# Reshaping a nanobody against a muconolactone isomerase domain

The surface covered by the nanobody lay on a muconolactone isomerase domain-containing protein from Actinomycetes. It ran from the end of a strand, through a loop bearing acidic residues, onto a helix, and took in a second helical stretch nearby.

Target sequence: MPTFMVIATFDPETDLPQMKSVIAEEVAQVKVLQGEGRLTSLHISSARGTVFLGILAEDAAEAQATVQTLPMAKWWAIDVYPTDQPPA

Starting nanobody sequence: EVQLQASGGGLVQAGGSLRLSCAASGSDFSTIKMAWYRQSPGKERELVAKSQYGRLKDADSVKGRFTISNDAAKNTVDLQMNSLKPEDTAVYYCNAYFMYADPRRLEIYDVWGQGTQVTVSS

Co-folded model of the target and the binder:
Amino acid sequence: MPTFMVIATFDPETDLPQMKSVIAEEVAQVKVLQGEGRLTSLHISSARGTVFLGILAEDAAEAQATVQTLPMAKWWAIDVYPTDQPPA
Amino acid sequence: EVQLQASGGGLVQAGGSLRLSCAASGSDFSTIKMAWYRQSPGKERELVAKSQYGRLKDADSVKGRFTISNDAAKNTVDLQMNSLKPEDTAVYYCNAYFMYADPRRLEIYDVWGQGTQVTVSS
């Protein structure tokens, strides 16, 4: 099953009080996706409003749908990158 | 705990300049948003300028006259105010959203500094 790198960029006008109010739900859903093996890596550049997610999925549409289950996805512009393993 | 302290206010003649500073105390935090607001007597607090996710925006009422900037070495965010008018007379407040540098915490905190008075005379 391929791994996708998903880059999620916050809208620069994100309503920060509203975003703060869903943090607990975001953390819970992250744990669900990690427990199911669908979220393989998570990195956050807070100052740049950018989230990097490694997603196991059958295709790009499934990878995007997986990321869109996260409460904060309503503020994201989502870019999905298929990835390859580097040569040995 | 992050605390913000605004300073640099005072009395200045119309057409003059002032530089406000907002000092953040605390350690190991990433700043998501820094903003300056102002409030005149009998009016609502209004946004003056902000930096959010690295994108700058200023209010129409101060357009082109005020510039917001960061100084990471001093842990300060500054507001350079040029071409001041009597209408700019207000208490100025800084506001920040930040998170700690611990990558295992997904927590966002917001803080307000105490205000600093700016008075622009005719």
């Amino acid at each position: 099953m391929p791994t996708f790198m998903v880059i999620a960029t916050f809208d620069p006008e994100t309503d920060l009080p509203q975003m703060k109010s869903v943090i607990a739900e975001e953390v819970a859903q992250v744990k669900v996706l990690q427990g199911e093996g669908r979220l393989t890596s998570l990195h956050i550049s807070s100052a740049r409003g950018t989230v990097f997610l490694g997603i196991l999925a059958e295709d790009a549409a499934e990878a995007q749908a997986t990321v869109q289950t996260l409460p904060m996805a309503k503020w994201w512009a989502i870019d999905v990158y298929p990835t390859d393993q580097p040569p040995a | 705990e992050v605390q913000l302290q605004a300073s640099g206010g005072g009395l200045v003649q119309a057409g003059g300049s002032l530089r406000l500073s907002c000092a953040a105390s605390g350690s190991d935090f990433s700043t998501i948003k820094m903003a300056w607001y102002r409030q005149s007597p009998g009016k609502e607090r209004e946004l003056v300028a902000k930096s959010q996710y690295g994108r700058l925006k200023d209010a129409d009422s101060v357009k082109g006259r005020f510039t917001i900037s960061n100084d990471a070495a001093k842990n300060t965010v500054d507001l350079q105010m040029n071409s001041l008018k009597p209408e700019d007379t207000a208490v100025y407040y800084c506001n920040a959203y930040f998170m700690y540098a611990d990558p295992r915490r997904l927590e966002i905190y917001d803080v307000w500094g105490q205000g600093t008075q700016v008075t622009v005379s005719s």

Residues are numbered sequentially along each chain, not by an antibody convention. Of the nanobody's binding loops, CDR2 initially met the target loop at Pro12, Glu13 and Thr14, along with Phe10, Arg48 and Gly49. CDR1 rested on target Leu16 and Ser46, while CDR3 followed the target helix from Leu16 to Ile23 and also reached Ser46.

All structures and changes in binding described here were predicted by computation, and none was measured. In each round, a script introduced mutations into the best nanobody so far, called the parent sequence.

## Round 1: p.Lys33Tyr + p.Ile108Leu

Due to p.Lys33Tyr + p.Ile108Leu, the predicted interaction was reinforced. In CDR1, Tyr33 lay against target Leu16 as lysine had, and an uncharged ring plausibly suited that nonpolar neighbour better. In CDR3, Ile108 had touched target Met19 and Ile23, whereas Leu108 rested on Lys20 and made a backbone hydrogen bond to it. Either mutation could have supplied the gain, and both entered the parent sequence.

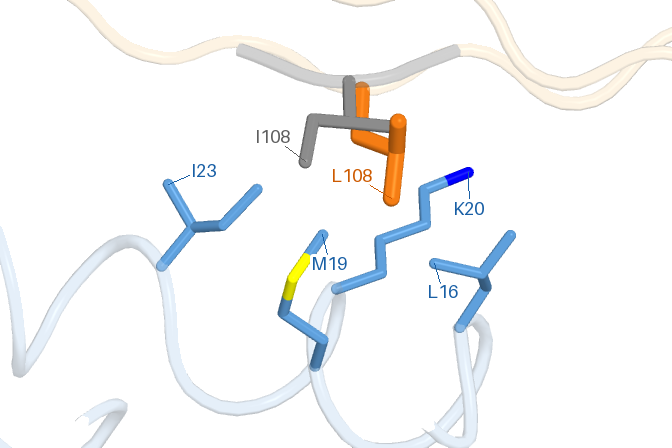
The p.Ile108Leu site, with the old side chain in gray, the new one in orange, and target Leu16, Met19, Lys20 and Ile23 in blue. Each close-up shows one of several predicted models, with close polar atoms joined by dashes; the text follows the consensus of the predictions, so the two can differ.

## Round 2: p.Tyr97Leu + p.Pro103Trp

After p.Tyr97Leu + p.Pro103Trp, the predicted affinity for the target was much lower. The variant could not be placed reliably, so its contacts were unknown. Tyr97 of CDR3 had covered target Leu16 and Pro17, which a smaller leucine might do poorly. Pro103 had made no lasting contact, but its rigid ring may have shaped CDR3. The pair was discarded.

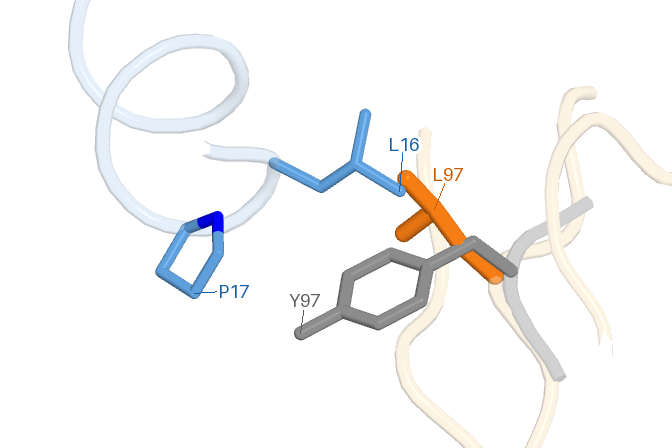
The p.Tyr97Leu site beside target Leu16 and Pro17, with the variant superimposed on the parent's pose.

## Round 3: p.Tyr97Leu + p.Leu108Tyr

When p.Tyr97Leu + p.Leu108Tyr was introduced, the modelled complex was much weaker. The nanobody shifted: position 97 moved from target Leu16 and Pro17 to Ile23, and position 108 from target Lys20 to Ile23, Val27 and Met72. Nanobody Tyr33 and Asn95 gained hydrogen bonds to Lys20, but Ile32 left target Leu16 and Ser46, and Lys50 lost its salt bridge to target Glu13. The new contacts apparently did not repay these losses, and the parent sequence stood.

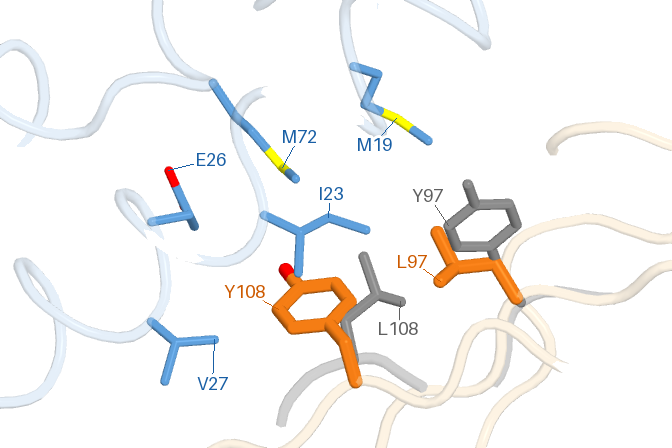
The p.Tyr97Leu + p.Leu108Tyr sites near target Ile23, Val27 and Met72, with the parent superimposed on the new pose.

## Round 4: p.Lys50Arg + p.Gln52His

The pair p.Lys50Arg + p.Gln52His, when placed in the parent sequence, shifted predicted binding very unfavorably. No dependable pose emerged. In CDR2, Lys50 had formed a salt bridge with target Glu13, while Gln52 had touched Pro12 and Leu16 and hydrogen-bonded to the Thr14 backbone. Arginine retains the charge and histidine can form hydrogen bonds, so shape and reach may have mattered at this loop. Neither was kept.

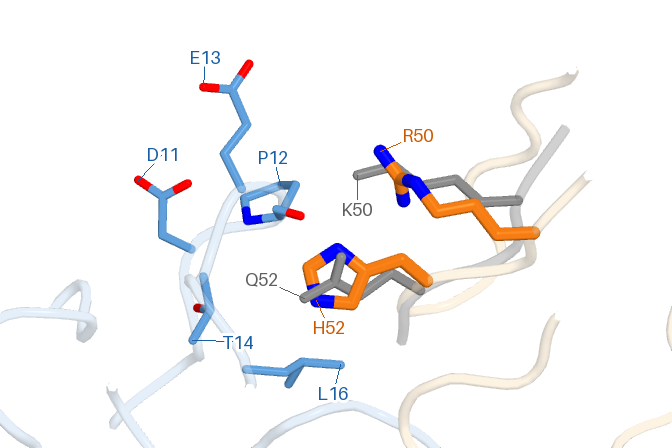
The p.Lys50Arg + p.Gln52His sites facing target Pro12, Glu13, Thr14 and Leu16.

## Round 5: p.Tyr33Pro + p.Lys57Gln

Due to p.Tyr33Pro + p.Lys57Gln, the computed interaction was severely undermined, and the nanobody's position became uncertain. Tyr33 had rested on target Leu16, and Lys57 had paired with target Glu13. Proline removes a backbone hydrogen-bond donor and may have distorted CDR1, while neutral glutamine cannot form a salt bridge. The parent sequence was retained.

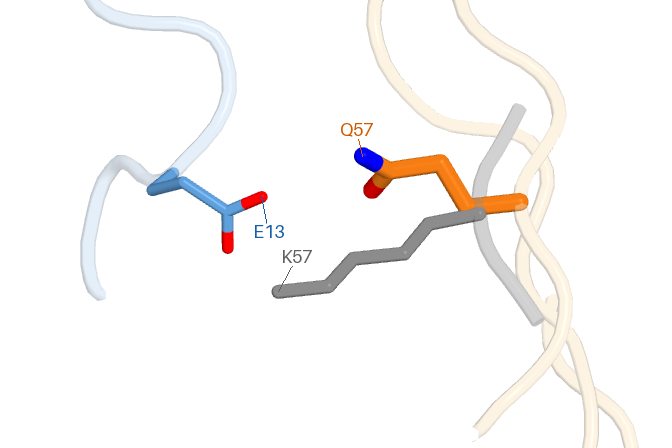
The p.Lys57Gln site beside target Glu13, with the variant overlaid on the parent's pose.

## Round 6: p.Tyr97Phe + p.Arg104Lys

After p.Tyr97Phe + p.Arg104Lys, the expected affinity was far lower, and no trustworthy arrangement of the complex was found. Phenylalanine preserved the ring that had covered target Leu16 and Pro17, and nanobody Arg104 had lacked a stable partner. The contacts therefore did not explain the loss, although a role for the Tyr97 hydroxyl was possible. Both mutations were dropped.

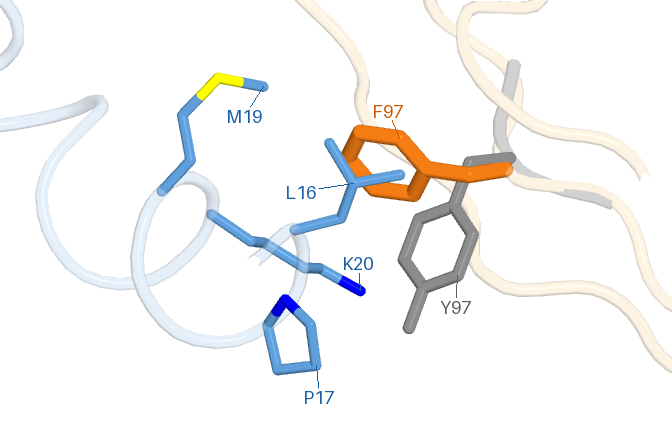
The p.Tyr97Phe site near target Leu16, Pro17, Met19 and Lys20, with the variant overlaid on the parent's pose.

## Round 7: p.Tyr33Ser + p.Tyr53Asn

When p.Tyr33Ser + p.Tyr53Asn was introduced, the predicted complex was far weaker and its geometry unresolved. Tyr33 had covered target Leu16, and Tyr53 of CDR2 had nestled against target Phe10, Arg48 and Gly49. Small polar side chains probably could not replace the broad packing surface of the rings. The variant was set aside.

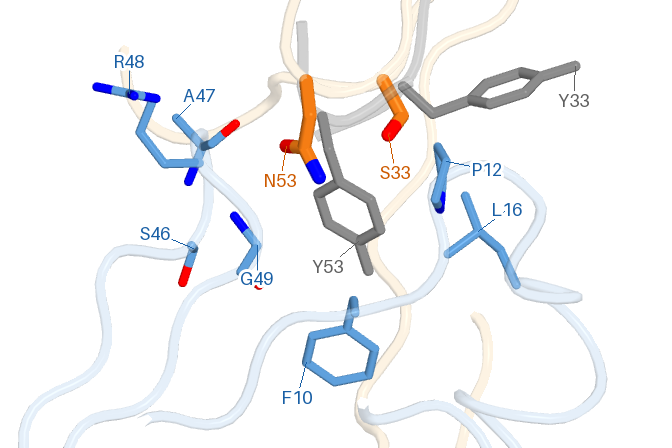
The p.Tyr33Ser + p.Tyr53Asn sites near target Phe10, Leu16, Arg48 and Gly49, with the variant placed in the parent's pose.

## Round 8: p.Thr31Ile + p.Gln52Ile

Placed in the parent sequence, p.Thr31Ile + p.Gln52Ile shifted computed binding unfavorably. Position 31 only grazed target Ala47 with either side chain. Ile52 still touched target Pro12 but lost glutamine's contact with Leu16 and its hydrogen bond to the Thr14 backbone, a likely cost of removing the amide. Nanobody Ile32 and Leu106 also parted from target Leu16 and Val27, respectively. The pair was not adopted.

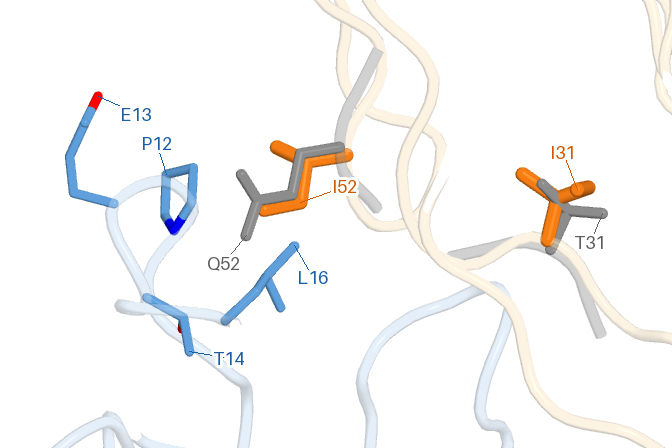
The p.Thr31Ile + p.Gln52Ile sites with target Pro12, Glu13, Thr14 and Leu16.

## Round 9: p.Tyr53Phe + p.Leu108Tyr

Due to p.Tyr53Phe + p.Leu108Tyr, the modelled interaction was undermined. Phe53 kept the contacts with target Phe10, Arg48 and Gly49 and added Leu16. Tyr108 still lay on target Lys20, but the backbone hydrogen bond to that residue gave way to a bond with the Leu16 backbone. The larger ring may have fitted the helix less well than leucine. The parent sequence was unchanged.

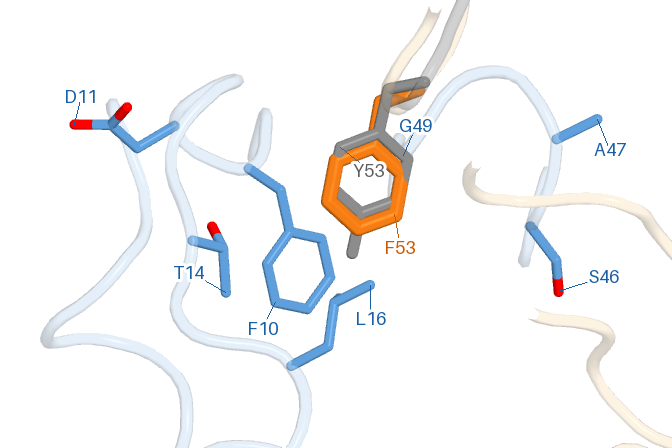
The p.Tyr53Phe site among target Phe10, Leu16, Ser46 and Gly49.

## Round 10: p.Tyr53Phe + p.Asp102Ser

After p.Tyr53Phe + p.Asp102Ser, the predicted affinity was higher. Phe53 met target Phe10, Arg48 and Gly49 just as tyrosine had, and position 102 made no persistent contact before or after. The contacts thus offered no explanation, though shedding a partly buried hydroxyl or a CDR3 charge might have helped. The result also made Tyr108 the likelier liability in round 9. Phe53 and Ser102 were carried forward.

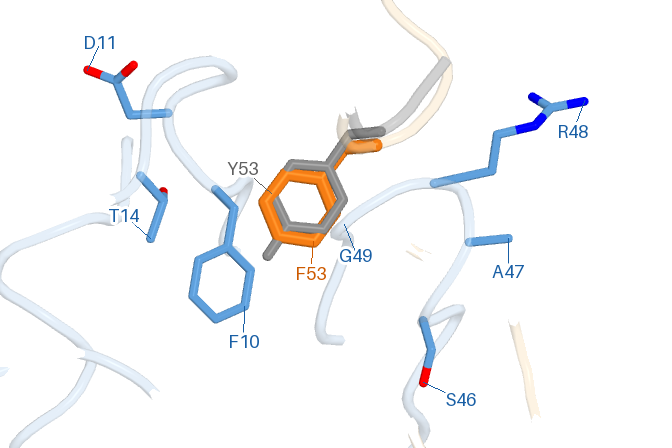
The p.Tyr53Phe site beside target Phe10, Arg48 and Gly49.

## Round 11: p.Phe53Asp + p.Leu106Tyr

When p.Phe53Asp + p.Leu106Tyr was introduced, the computed complex was much weaker, with no reliable binding orientation. Aspartate put a short, charged group where a ring had met target Phe10, Arg48 and Gly49, and burying such a group is usually costly. In CDR3, tyrosine may also have been too bulky for the place Leu106 had occupied against target Ile23 and Val27. Both mutations were rejected.

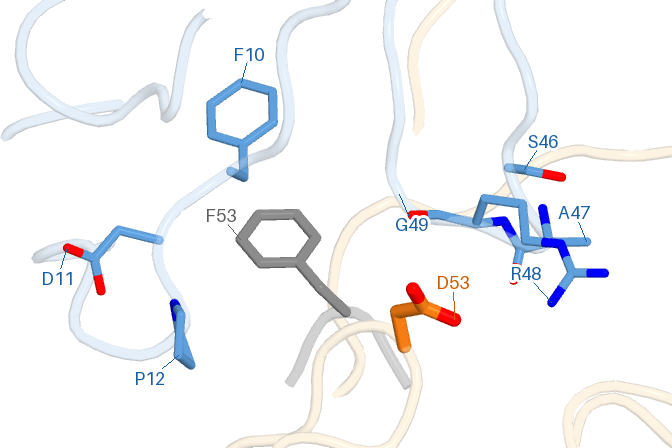
The p.Phe53Asp site near target Phe10, Asp11, Arg48 and Gly49.

## Round 12: p.Arg55Val + p.Ala101Val

The pair p.Arg55Val + p.Ala101Val, when placed in the parent sequence, shifted predicted binding favorably. Val55 of CDR2 kept arginine's contact with target Pro12, and a compact nonpolar group may have matched the proline ring better than a long, flexible, charged one. In CDR3, Val101 brushed target Ile44 and Ser46, where alanine had made no regular contact. Their contributions were not separated, and both joined the parent sequence.

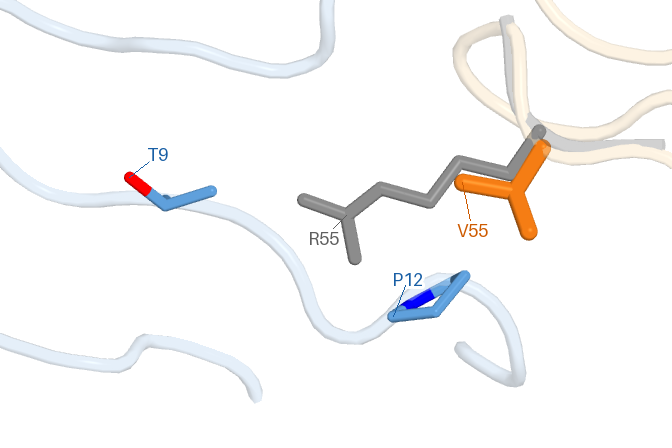
The p.Arg55Val site beside target Thr9 and Pro12.

## Round 13: p.Ser30Thr + p.Arg104Gly

With p.Ser30Thr + p.Arg104Gly, the predicted interaction was essentially undisturbed. Thr30 of CDR1, larger by a methyl group, settled against target Ser46 and Ala47, which serine had only skimmed. Gly104 lightly touched target Val27 and Lys31, whereas arginine had held no steady contact. These peripheral additions seemed to count for little, and the parent sequence was kept.

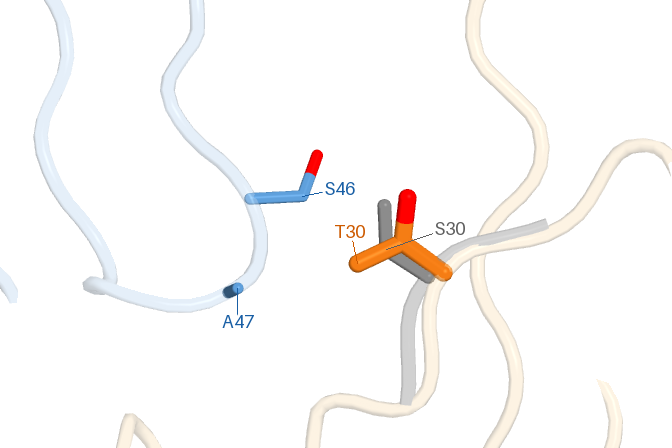
The p.Ser30Thr site next to target Ser46 and Ala47.

## Round 14: p.Tyr97Asn + p.Met99His

After p.Tyr97Asn + p.Met99His, the computed affinity was much lower. His99 preserved methionine's packing against target Ser46 and added a hydrogen bond to it. Asn97, however, reached only target Leu16, giving up Pro17, and nanobody Asp110 lost its salt bridge to target Lys20. Together with rounds 2, 3 and 6, this suggested a need for tyrosine at position 97, although it had never been mutated alone. The variant was discarded.

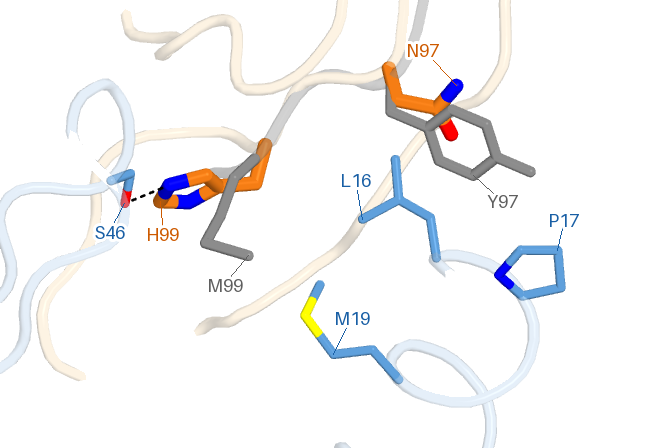
The p.Tyr97Asn + p.Met99His sites with target Leu16, Pro17, Met19 and Ser46.

## Round 15: p.Ser30Leu + p.Gln52Trp

When p.Ser30Leu + p.Gln52Trp was introduced, the modelled complex was far weaker. Leu30 leaned on target Ser46, replacing serine's light touch on Ser46 and Ala47. Trp52 spread over target Phe10, Asp11, Pro12, Thr14 and Leu16 but lacked glutamine's hydrogen bonds to the Pro12 and Thr14 backbone.

Elsewhere, nanobody Lys50, Phe53 and Leu108 gained contacts, but Ile32 left target Ser46, Val55 left target Pro12, and Leu108 lost its bond to target Lys20. Broader packing apparently could not replace well-placed hydrogen bonds, and the parent sequence stood.

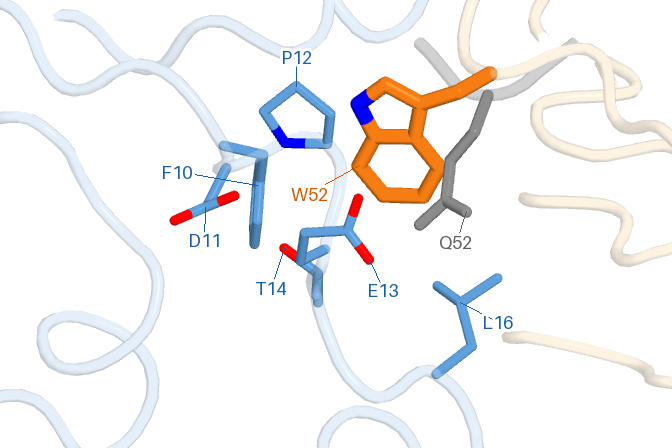
The p.Gln52Trp site against target Phe10 through Thr14 and Leu16.

## Round 16: p.Phe53Tyr + p.Val101Ala

Placed in the parent sequence, p.Phe53Tyr + p.Val101Ala shifted expected binding unfavorably. Both mutations restored starting residues. Tyr53 retained target Phe10, Arg48 and Gly49, while Ala101 lost the faint contact with target Ile44 and Ser46. Target Leu16 gained nanobody Leu108 as a partner but lost Gln52. The result supported a benefit from Phe53, Val101 or both, and they stayed in place.

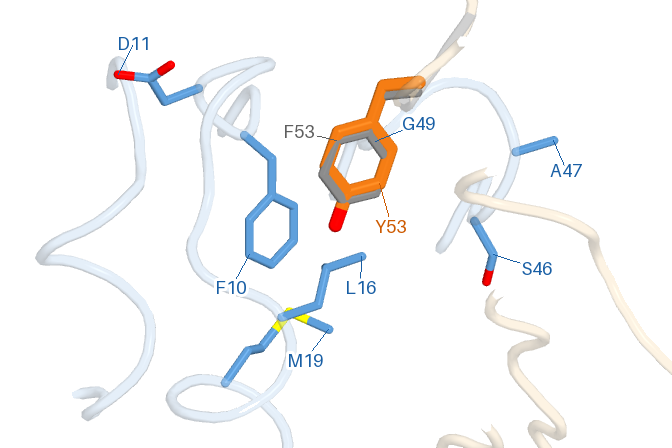
The p.Phe53Tyr site among target Phe10, Leu16, Ser46 and Gly49.

## Round 17: p.Glu107Asp + p.Asp110Asn

With p.Glu107Asp + p.Asp110Asn, the computed interaction was largely undisturbed. Neutral Asn110 gave up the salt bridge to target Lys20, but Asp107 formed one, whereas Glu107 had merely grazed target Ile23. Lys20 therefore seemed able to accept an acidic partner from either CDR3 position. The exchange was not carried forward.

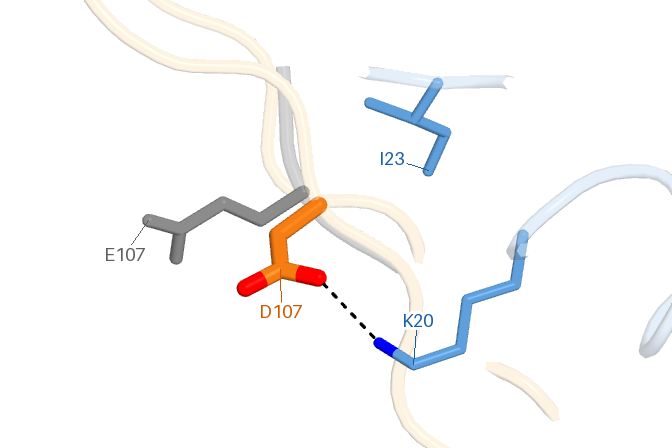
The p.Glu107Asp site near target Lys20 and Ile23.

## Round 18: p.Ser30Arg + p.Gln52Leu

After p.Ser30Arg + p.Gln52Leu, the predicted affinity was lower. Arg30 kept a glancing contact with target Ser46 but not Ala47. Leu52 lay against target Pro12, Thr14 and Leu16, yet its side chain could not reproduce glutamine's hydrogen bonds to the backbone. As with isoleucine and tryptophan, their loss was the probable cost. The parent sequence was retained.

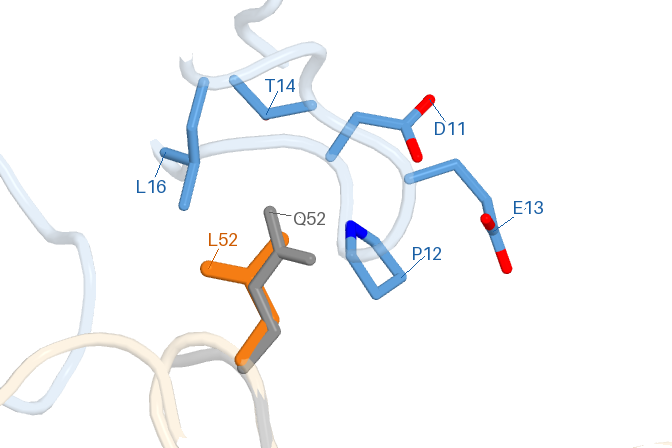
The p.Gln52Leu site facing target Pro12, Thr14 and Leu16.

## The design carrying p.Lys33Tyr + p.Tyr53Phe + p.Arg55Val + p.Ala101Val + p.Asp102Ser + p.Ile108Leu

The best design combined the mutations of rounds 1, 10 and 12. It was predicted to bind far better than the starting nanobody, and its interface was modelled with confidence.

Final nanobody sequence: EVQLQASGGGLVQAGGSLRLSCAASGSDFSTIYMAWYRQSPGKERELVAKSQFGVLKDADSVKGRFTISNDAAKNTVDLQMNSLKPEDTAVYYCNAYFMYVSPRRLELYDVWGQGTQVTVSS

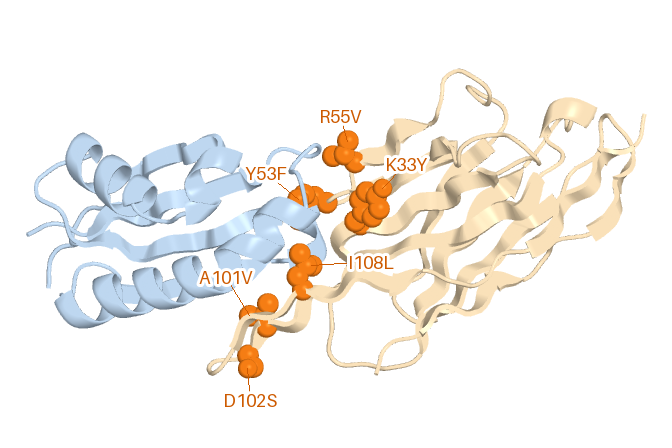
The final complex, with the target in pale blue, the nanobody in pale orange, and side chains that differ from the start as orange spheres.

## What the target asked of a binder

Because mutations came in pairs, preferences at single positions remained inferences. At the target loop, the predictions favored nanobody Gln52, whose amide could bond to the Pro12 and Thr14 backbone, with positively charged Lys50 opposite Glu13 and compact Val55 on Pro12. Against target Phe10, Arg48 and Gly49 they favored an aromatic ring at position 53, probably phenylalanine.

Along the target helix, they favored surrounding Leu16 with nanobody Ile32, Tyr33 and Tyr97, the last also covering Pro17. Target Lys20 was best served by Leu108 and an acidic residue at nanobody position 110 or 107. Nonpolar Leu106 and Met99 completed the interface at target Ile23 and Ser46.

The predictions disfavored every variant that replaced nanobody Gln52 or Tyr97. They also argued against small polar residues at positions 33 and 53, proline at 33, and tyrosine at 106 or 108. Overall, they favored preserving the aromatic packing and the hydrogen bonds to the target backbone over adding contact through bulk.